# Minibinder variants against an actinomycete acyl-CoA thioesterase

The target is an acyl-CoA thioesterase from Actinomycetes, and the sequence shown may be a single domain of it. The binding site lies along the edge and face of a β-sheet and takes in nearby loops. The structures and binding effects described here, however reasonable, are computed predictions rather than measurements.

Target sequence: MTWTTTVHPWSYDFDYLGHLTAAVYPKAFEQARVEYLRGRWKTRSPAYVVAAHRMRYLREILEEDAPLQVVIRPVRLGRSSIDLAELLLDAKGTVCNRSEATLVAWDVEARGPRPLTAGERDALEDDVDHTPAPQPSAGSDPCRHTGDRNPL

Starting minibinder, 66 residues: GSYESVILDLPGVSKEDYEELMSMAEEVQETGDEEKLDAFWAKAQEAIDNLDGDQDANMTLTFTIN

This is the structural model for those sequences.
């Protein structure tokens, strides 16, 4: 199952050429990650850092392409880490940005990595999809299921 | 066409991992080679697995590949 949230860009998020500015993309993904983990971990303040984030910019985003969707899917849980596959979709479902992030669970007091707790791991485990995300071409949709994974 | 941005933010990275990742990132930026980029990400994952609050270095690395 993939998790999704809707993003409504502000009019000032577009430059004078009408393109979504580069600074918006990492902010949209980070907001979505916090929202996802708040829901799964049942906390307002999930404790993690983003150790790695790669974004592939596939299509420019124009004001008429909003509202947008962020899709998040965990693909691997390590001892302390969470690998996420992420997509940014326009209103027609076109993949505009393909992103991967590695989050590291953080011990705020010790100021360093910590293992995922059993509760944190269990909350994400049913979401984990070991099958690669569908490759975007114009018009491709991500796989979307409640609580299920593709068998492959 | 498309382009890719890379962000690493590694608190408590070993000096060895720091130096190797910087060298690999420079080579990726110079060449744009997909195989070298894959190797860079494999090394980055290894460095993430080795993060330790007692290690001396913090890495922040941001670049774009066209």
């Amino acid at each position: 199952m993939t998790w999704t949230t809707t993003v409504h860009p502000w009019s000032y998020d577009f430059d004078y050429l009408g393109h979504l500015t580069a600074a918006v993309y990492p902010k949209a993904f980070e907001q979505a990650r916090v929202e996802y983990l708040r829901g799964r971990w049942k906390t307002r303040s999930p404790a993690y850092v983003v150790a790695a984030h790669r974004m592939r910019y596939l299509r420019e985003i124009l004001e008429e392409d909003a509202p947008l969707q962020v899709v998040i899917r965990p693909v691997r849980l390590g001892r302390s880490s969470i690998d996420l596959a992420e997509l940014l979709l326009d209103a027609k479902g076109t993949v505009c940005n393909r992103s991967e992030a590695t989050l590291v669970a953080w011990d705020v007091e010790a100021r360093g990595p910590r293992p995922l707790t059993a509760g944190e791991r269990d909350a994400l485990e049913d979401d984990v999809d070991h099958t690669p995300a569908p490759q975007p071409s114009a018009g491709s949709d991500p796989c979307r299921h409640t609580g299920d994974r593709n068998p492959l | 066409g498309s382009y890719e941005s890379v962000i690493l933010d590694l608190p408590g990275v070993s000096k060895e991992d720091y130096e190797e990742l910087m060298s690999m990132a420079e080579e990726v930026q110079e060449t744009g080679d997909e195989e070298k980029l894959d190797a860079f990400w494999a090394k980055a994952q290894e460095a993430i697995d080795n993060l330790d609050g007692d290690q001396d270095a913090n890495m922040t690395l941001t670049f774009t590949i066209n």

The binder's first strand and the loop before it pair with the sheet's edge: binder Y3, S5, I7 and D9 form backbone hydrogen bonds with target Y57, M55, H53 and A51, respectively. From the binder's second helix, W41 rests on target A52 and R54, and I48 on target A51 and T102.

Each design is made from, and compared with, the current lead, initially the starting sequence. All mutations are in the binder.

## The paired strand and the helix beside it

What does S5T/D9F do?

It is expected to leave affinity about the same, and is not kept. Both strand positions retain their backbone hydrogen bonds, T5 with target M55 and F9 with target A51. Those bonds use no side-chain atoms, which may be why even exchanging an acid for an aromatic ring is tolerated.

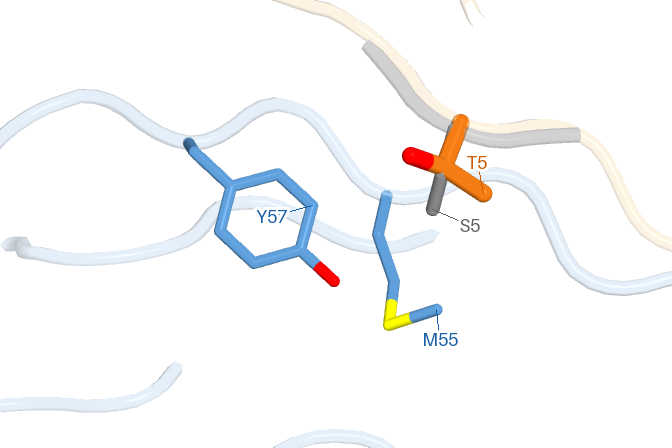
S5T beside target M55 and Y57, with the old side chain in gray, the new one in orange and target residues in blue. In every panel, a dashed line is a polar contact in that particular model; the description keeps to bonds found in a majority of the models.

How does P11I/I48R fare?

This design is predicted to bind far worse. Binder I11 lies against target W106 as the proline does. On the helix, R48 gives up the isoleucine's contact with target A51 and forms a salt bridge with target D83, but also approaches the target's positive R76. Repulsion and lost nonpolar contact may outweigh the bridge, although P11I could contribute too.

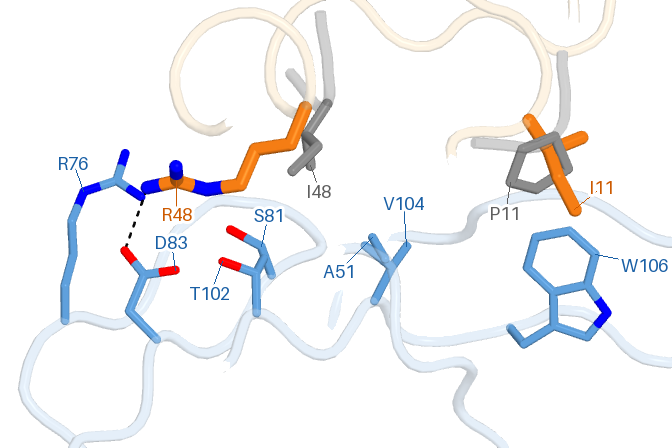
I48R and P11I with target A51, R76, D83, T102 and W106.

What is the effect of E4K/D9E?

The pair is computed to be roughly neutral, so the current lead stands. Lysine at binder position 4 loses the salt bridge to target R54 and brings a like charge near target R56, while still lying against it. Binder E9 keeps the backbone bond to target A51. The contacts do not explain why reversing the charge costs so little.

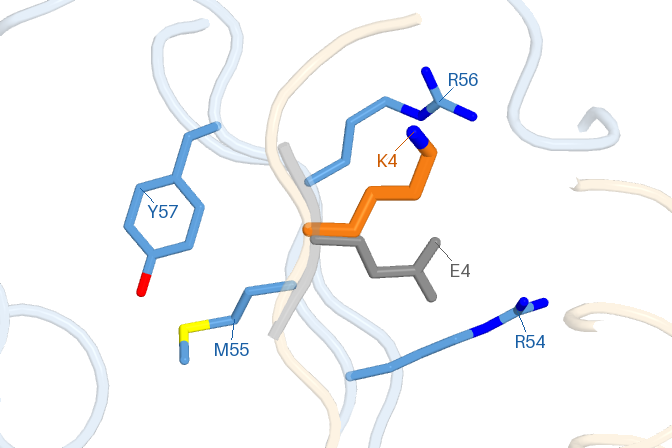
E4K near target R54, M55, R56 and Y57.

What happens with E4I/D9P/D49P?

These mutations are computed to be strongly unfavorable, and the binder can no longer be placed reliably. Proline lacks an amide hydrogen and restricts the backbone, so it could disrupt both the pairing of position 9 with target A51 and the helix at position 49, near target S81. Isoleucine also cannot replace binder E4's salt bridge to target R54. Their separate effects are unknown.

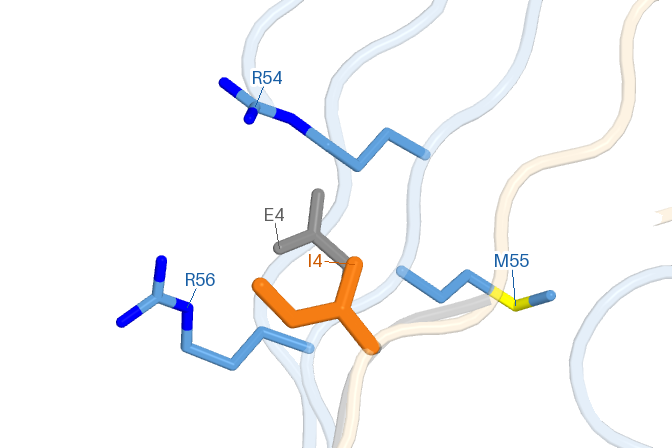
E4I with target R54, M55 and R56.

How does V6Q/D9V compare?

It is expected to reduce affinity sharply. Binder V6 only grazes target H53, whereas Q6 hydrogen-bonds to target R54, and V9 preserves the backbone bond to target A51. However, binder E4 loses its salt bridge to R54, and binder L8 and L10 lose contact with target A52 and A51. The new hydrogen bond appears a poor exchange for these losses.

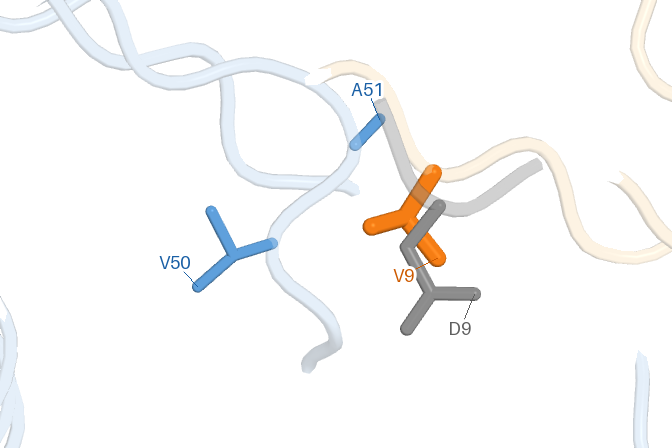
D9V next to target V50 and A51.

And D9T/L10D?

The design is predicted to bind much worse. Binder T9 remains paired with target A51, but D10 has no stable partner where leucine covers that alanine. A hydrogen bond gained between binder Q45 and target T102 does not compensate. A carboxylate is costly to remove from water and suits a methyl group poorly, making L10D a plausible cause.

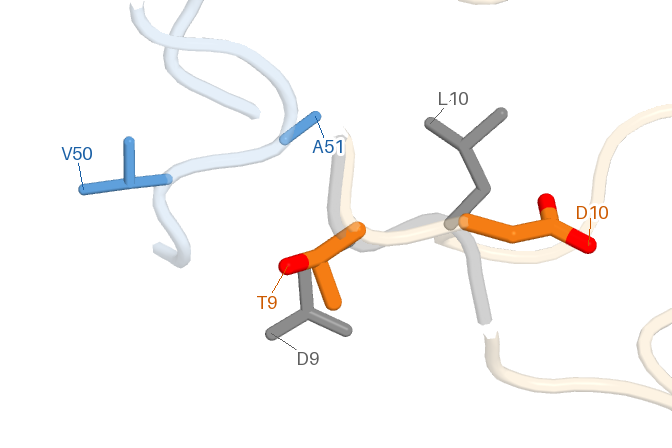
D9T and L10D beside target V50 and A51.

What comes of I7L/L8F?

This pair is computed to be unfavorable. Binder L7 keeps the backbone bond to target H53, and F8 sits on target A52 as leucine does. Binder Q45 even gains a hydrogen bond to target T102, and binder L51 a contact with target P113. The contacts offer no clear reason for the decline.

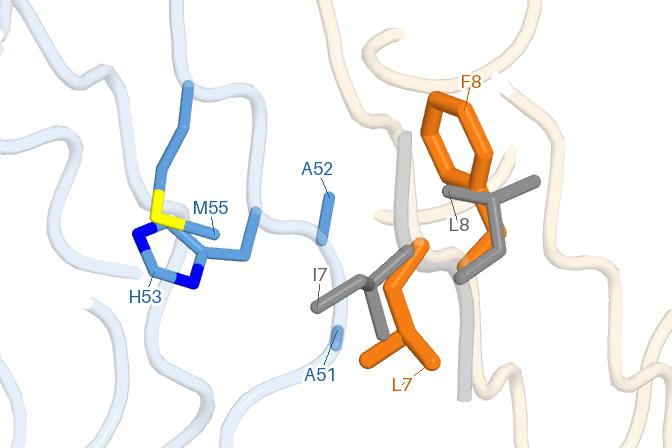
I7L and L8F with target A51, A52, H53 and M55.

Where does L8K/D49S leave the binder?

It is predicted to bind far worse, and it shifts on the target. Binder position 8 moves from target A52 to A51, while E4 replaces S5 as the backbone partner of target M55. Binder Y3 gains contact with target R56 but loses its backbone bond to Y57, and E4's salt bridge to target R54 disappears. Binder S49 only skims target R79 and S81. A charge at a nonpolar strand position may be pushing the pairing out of register.

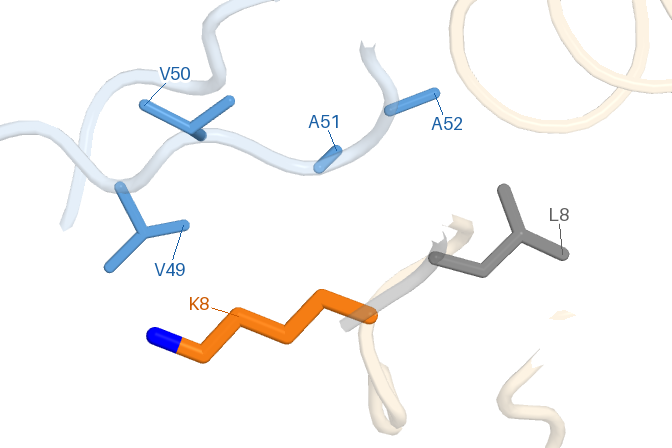
L8K alongside target V49, V50, A51 and A52.

## The second helix and the flanking loops

What does D9F/Q45R change?

It is expected to reduce affinity. Binder Q45 lightly brushes target R76, D83 and T102, whereas arginine bridges to D83 and brings its positive charge close to R76. Binder F9 stays paired with target A51, though L10 loses contact there, and binder L51 gains contact with target P113. Since D9F is tolerated alongside S5T, the arginine is the likelier cause, perhaps through repulsion.

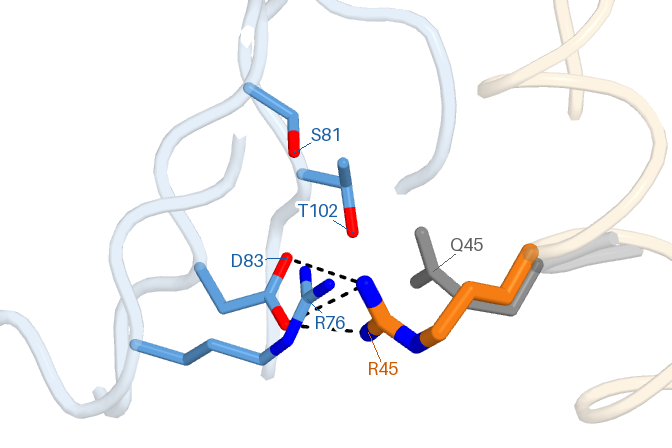
Q45R among target R76, S81, D83 and T102.

How about Q45Y/L51S?

The combination is computed to be highly unfavorable, with no dependable model of the complex. In the current lead, binder Q45 is only loosely associated with target R76, D83 and T102, as is binder L51 with target P113. Tyrosine might crowd the sheet, or serine might loosen the binder's loop, but there are no reliable new contacts to judge by.

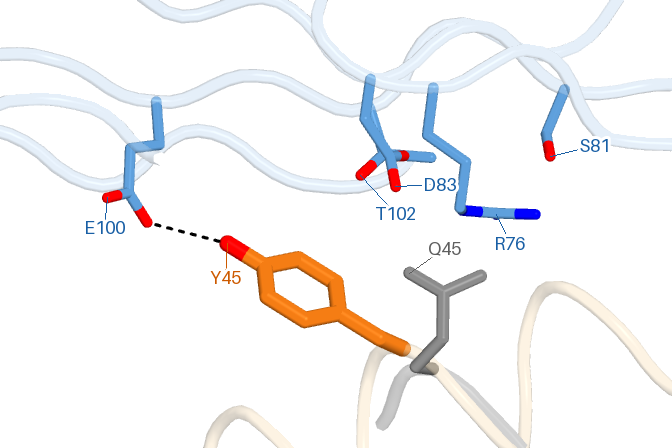
Q45Y with target R76, S81, D83, E100 and T102.

What follows from Y3L/V6N?

This design is predicted to bind much worse, and its position on the target is uncertain. It removes the aromatic ring of binder Y3, a residue that leans on target Y57. It also replaces strand-favoring V6, near target H53, with asparagine, a poorer strand former. Either change might weaken the pairing.

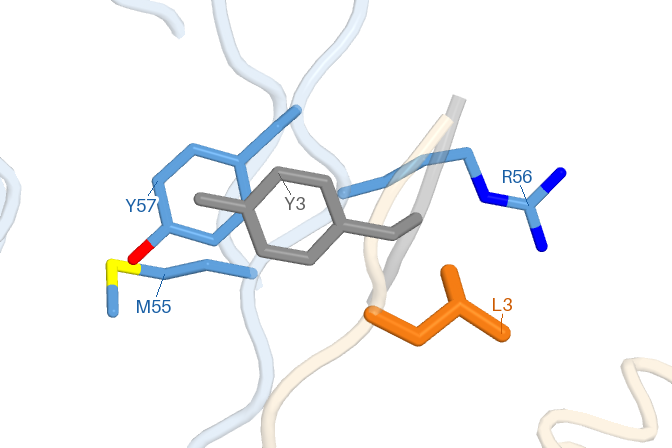
Y3L near target M55, R56 and Y57.

How does the binder respond to I7P/D49E?

The mutations are expected to reduce affinity greatly, and no trustworthy bound arrangement emerges. Binder I7 pairs with target H53 in the middle of the strand, where proline cannot donate a backbone hydrogen bond. That seems more disruptive than lengthening the acid at position 49, near target S81.

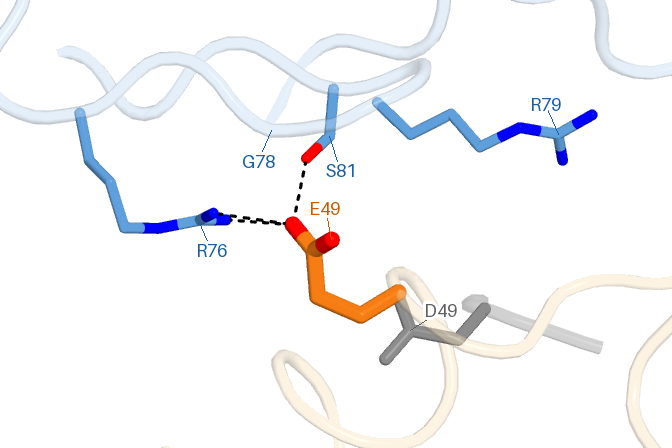
D49E with target R76, G78, R79 and S81.

What about I48R/L51Y?

It is computed to be very unfavorable, leaving the binding mode unresolved. Arginine again replaces the isoleucine that covers target A51 and T102, while tyrosine enlarges a loop residue near target P113. Both designs containing I48R fare badly, suggesting that this patch prefers a compact nonpolar group, although neither tests the mutation alone.

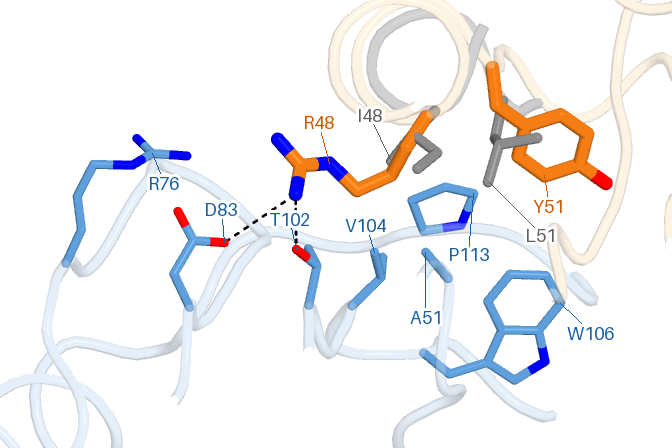
I48R and L51Y with target A51, R76, D83, T102 and P113.

What is the result of S2A/Q45V?

The design is predicted to bind better and becomes the current lead. Binder position 2 exchanges its contact with target L58 for a glancing one with Y57. Binder V45, like the glutamine, makes only marginal contact with target R76, D83 and T102. The contacts do not account for the gain, and neither mutation can be credited alone.

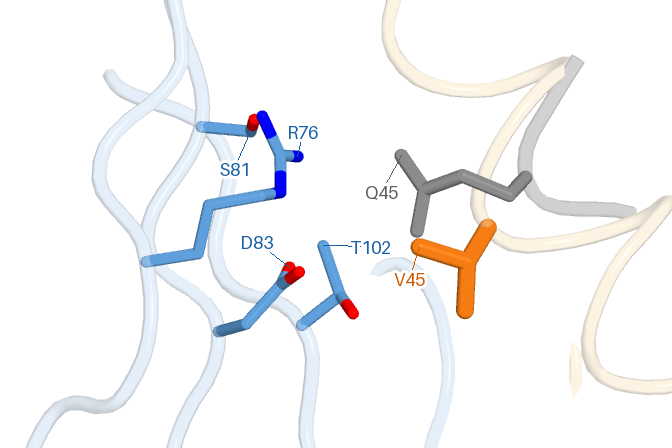
Q45V beside target R76, S81, D83 and T102.

## The amino-terminal segment and the helix face

What does adding A2M/Y3K do?

It is expected to enhance affinity, and both mutations join V45 in the current lead. The longer M2 settles against target Y57. Binder K3 retains the backbone bond to Y57 but lacks the tyrosine's packing, while binder S5 now touches and hydrogen-bonds to Y57. Together, these rearranged contacts may more than replace the lost ring.

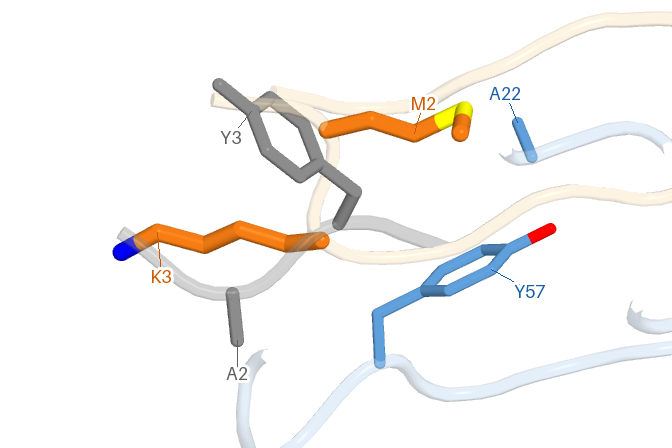
Y3K and A2M with target A22 and Y57.

How does S5T/I48V/D49E turn out?

The set is computed to be favorable and is carried forward as the current lead. Binder T5 keeps its backbone bond to target M55 and loses serine's hydrogen bond to Y57, but nestles against both residues. Binder V48 still covers target A51 and T102. Binder E49 preserves a salt bridge to target R76 and a hydrogen bond to target S81, which D49 already makes in the preceding lead.

Elsewhere, binder M2 moves from target Y57 to R56 and L58, and binder K3 comes to rest against Y57. Closer packing along this stretch may explain the gain, though the earlier S5T/D9F design shows no benefit and no mutation is isolated here.

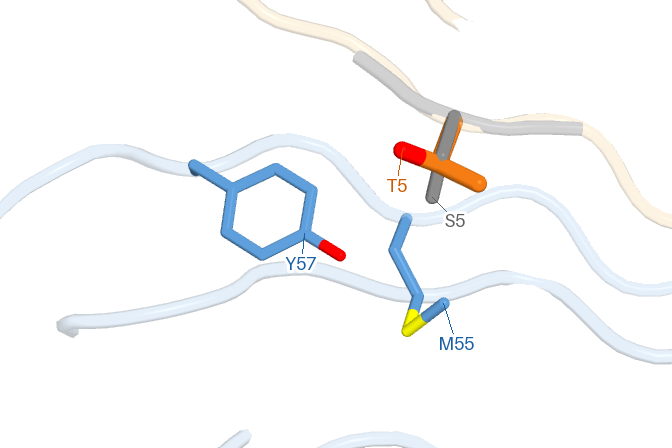
S5T next to target M55 and Y57.

What difference does E4Q/V45H make?

The design is predicted to bind about as well as the current lead, which stays in place. Binder Q4 trades salt bridges with target R54 and R56 for a hydrogen bond to R54, and still lies along R56. Binder H45 gains a hydrogen bond to target T102, which valine scarcely reaches. The new bonds may offset the lost charge pairing.

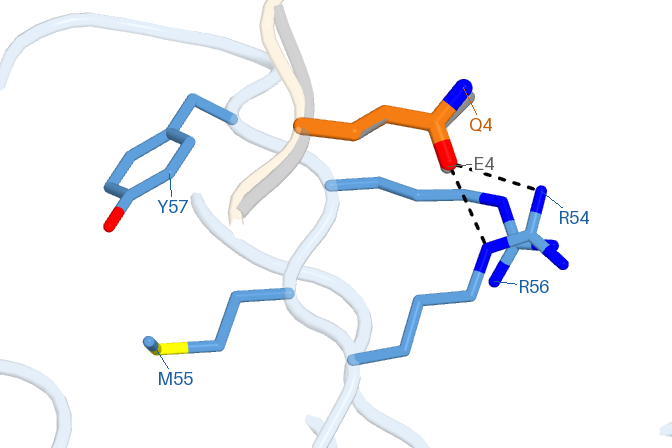
E4Q with target R54, M55, R56 and Y57.

What happens with E4A/T5V?

These mutations are expected to reduce affinity substantially and are not kept. Binder V5 reproduces threonine's contacts with target M55 and Y57, but A4 loses the salt bridges to target R54 and R56 and most contact with R56. Binder M2 and K3 also lose their packing against target L58 and Y57, and binder E34 its bridge to R54. Since designs with lysine or glutamine at position 4 hold up, a long polar side chain may matter more there than charge, although T5V could share the blame.

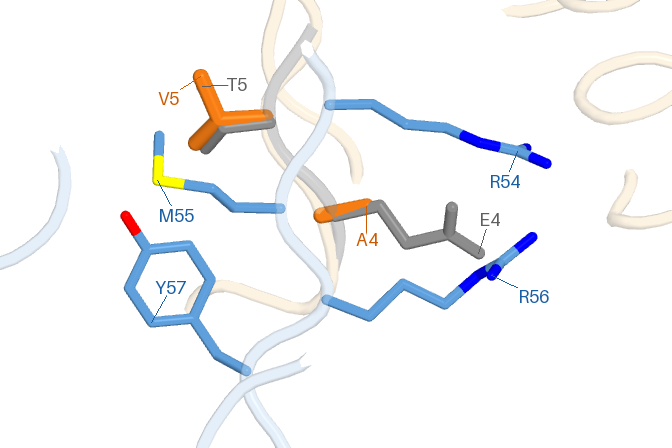
T5V and E4A beside target R54, M55, R56 and Y57.

## The whole interface

The best design overall carries S2M/Y3K/S5T/Q45V/I48V/D49E and is predicted to bind far better than the start, with a confidently modelled interface.

Its sequence: GMKETVILDLPGVSKEDYEELMSMAEEVQETGDEEKLDAFWAKAVEAVENLDGDQDANMTLTFTIN

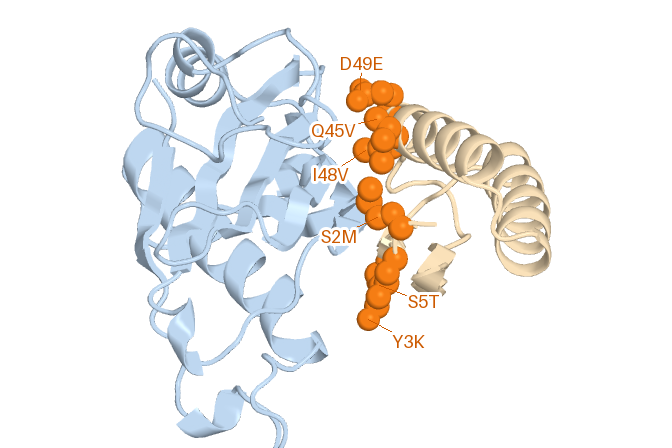
The final complex, with the target in pale blue, the binder in pale orange and side chains that differ from the start as orange spheres.

What does this target want from a binder?

The predictions favor a strand held in register, with binder positions 3, 5, 7 and 9 bonded to the backbone of target Y57, M55, H53 and A51. At one end, the best model has methionine at binder position 2, lysine at 3 and threonine at 5, with a long polar residue at 4 facing target R54 and R56. At the other, leucines at 8 and 10 cover target A52 and A51, and binder P11 meets target W106. Position 9 appears to accept aspartate, glutamate or phenylalanine.

On the helix, the predictions favor valine or perhaps histidine at 45, a compact nonpolar residue at 48, and an acid at 49 facing target R76 and S81. Binder E34, L37, D38 and W41 gather around target R54, with W41 also hydrogen-bonding to target E100, though none of these is varied.

The predictions argue against proline within the paired stretch, charges at binder positions 8 and 10, alanine at 4, and arginine at 45 or 48, where reaching target D83 also means approaching R76. Because every design combines mutations, these preferences for single positions remain inferences.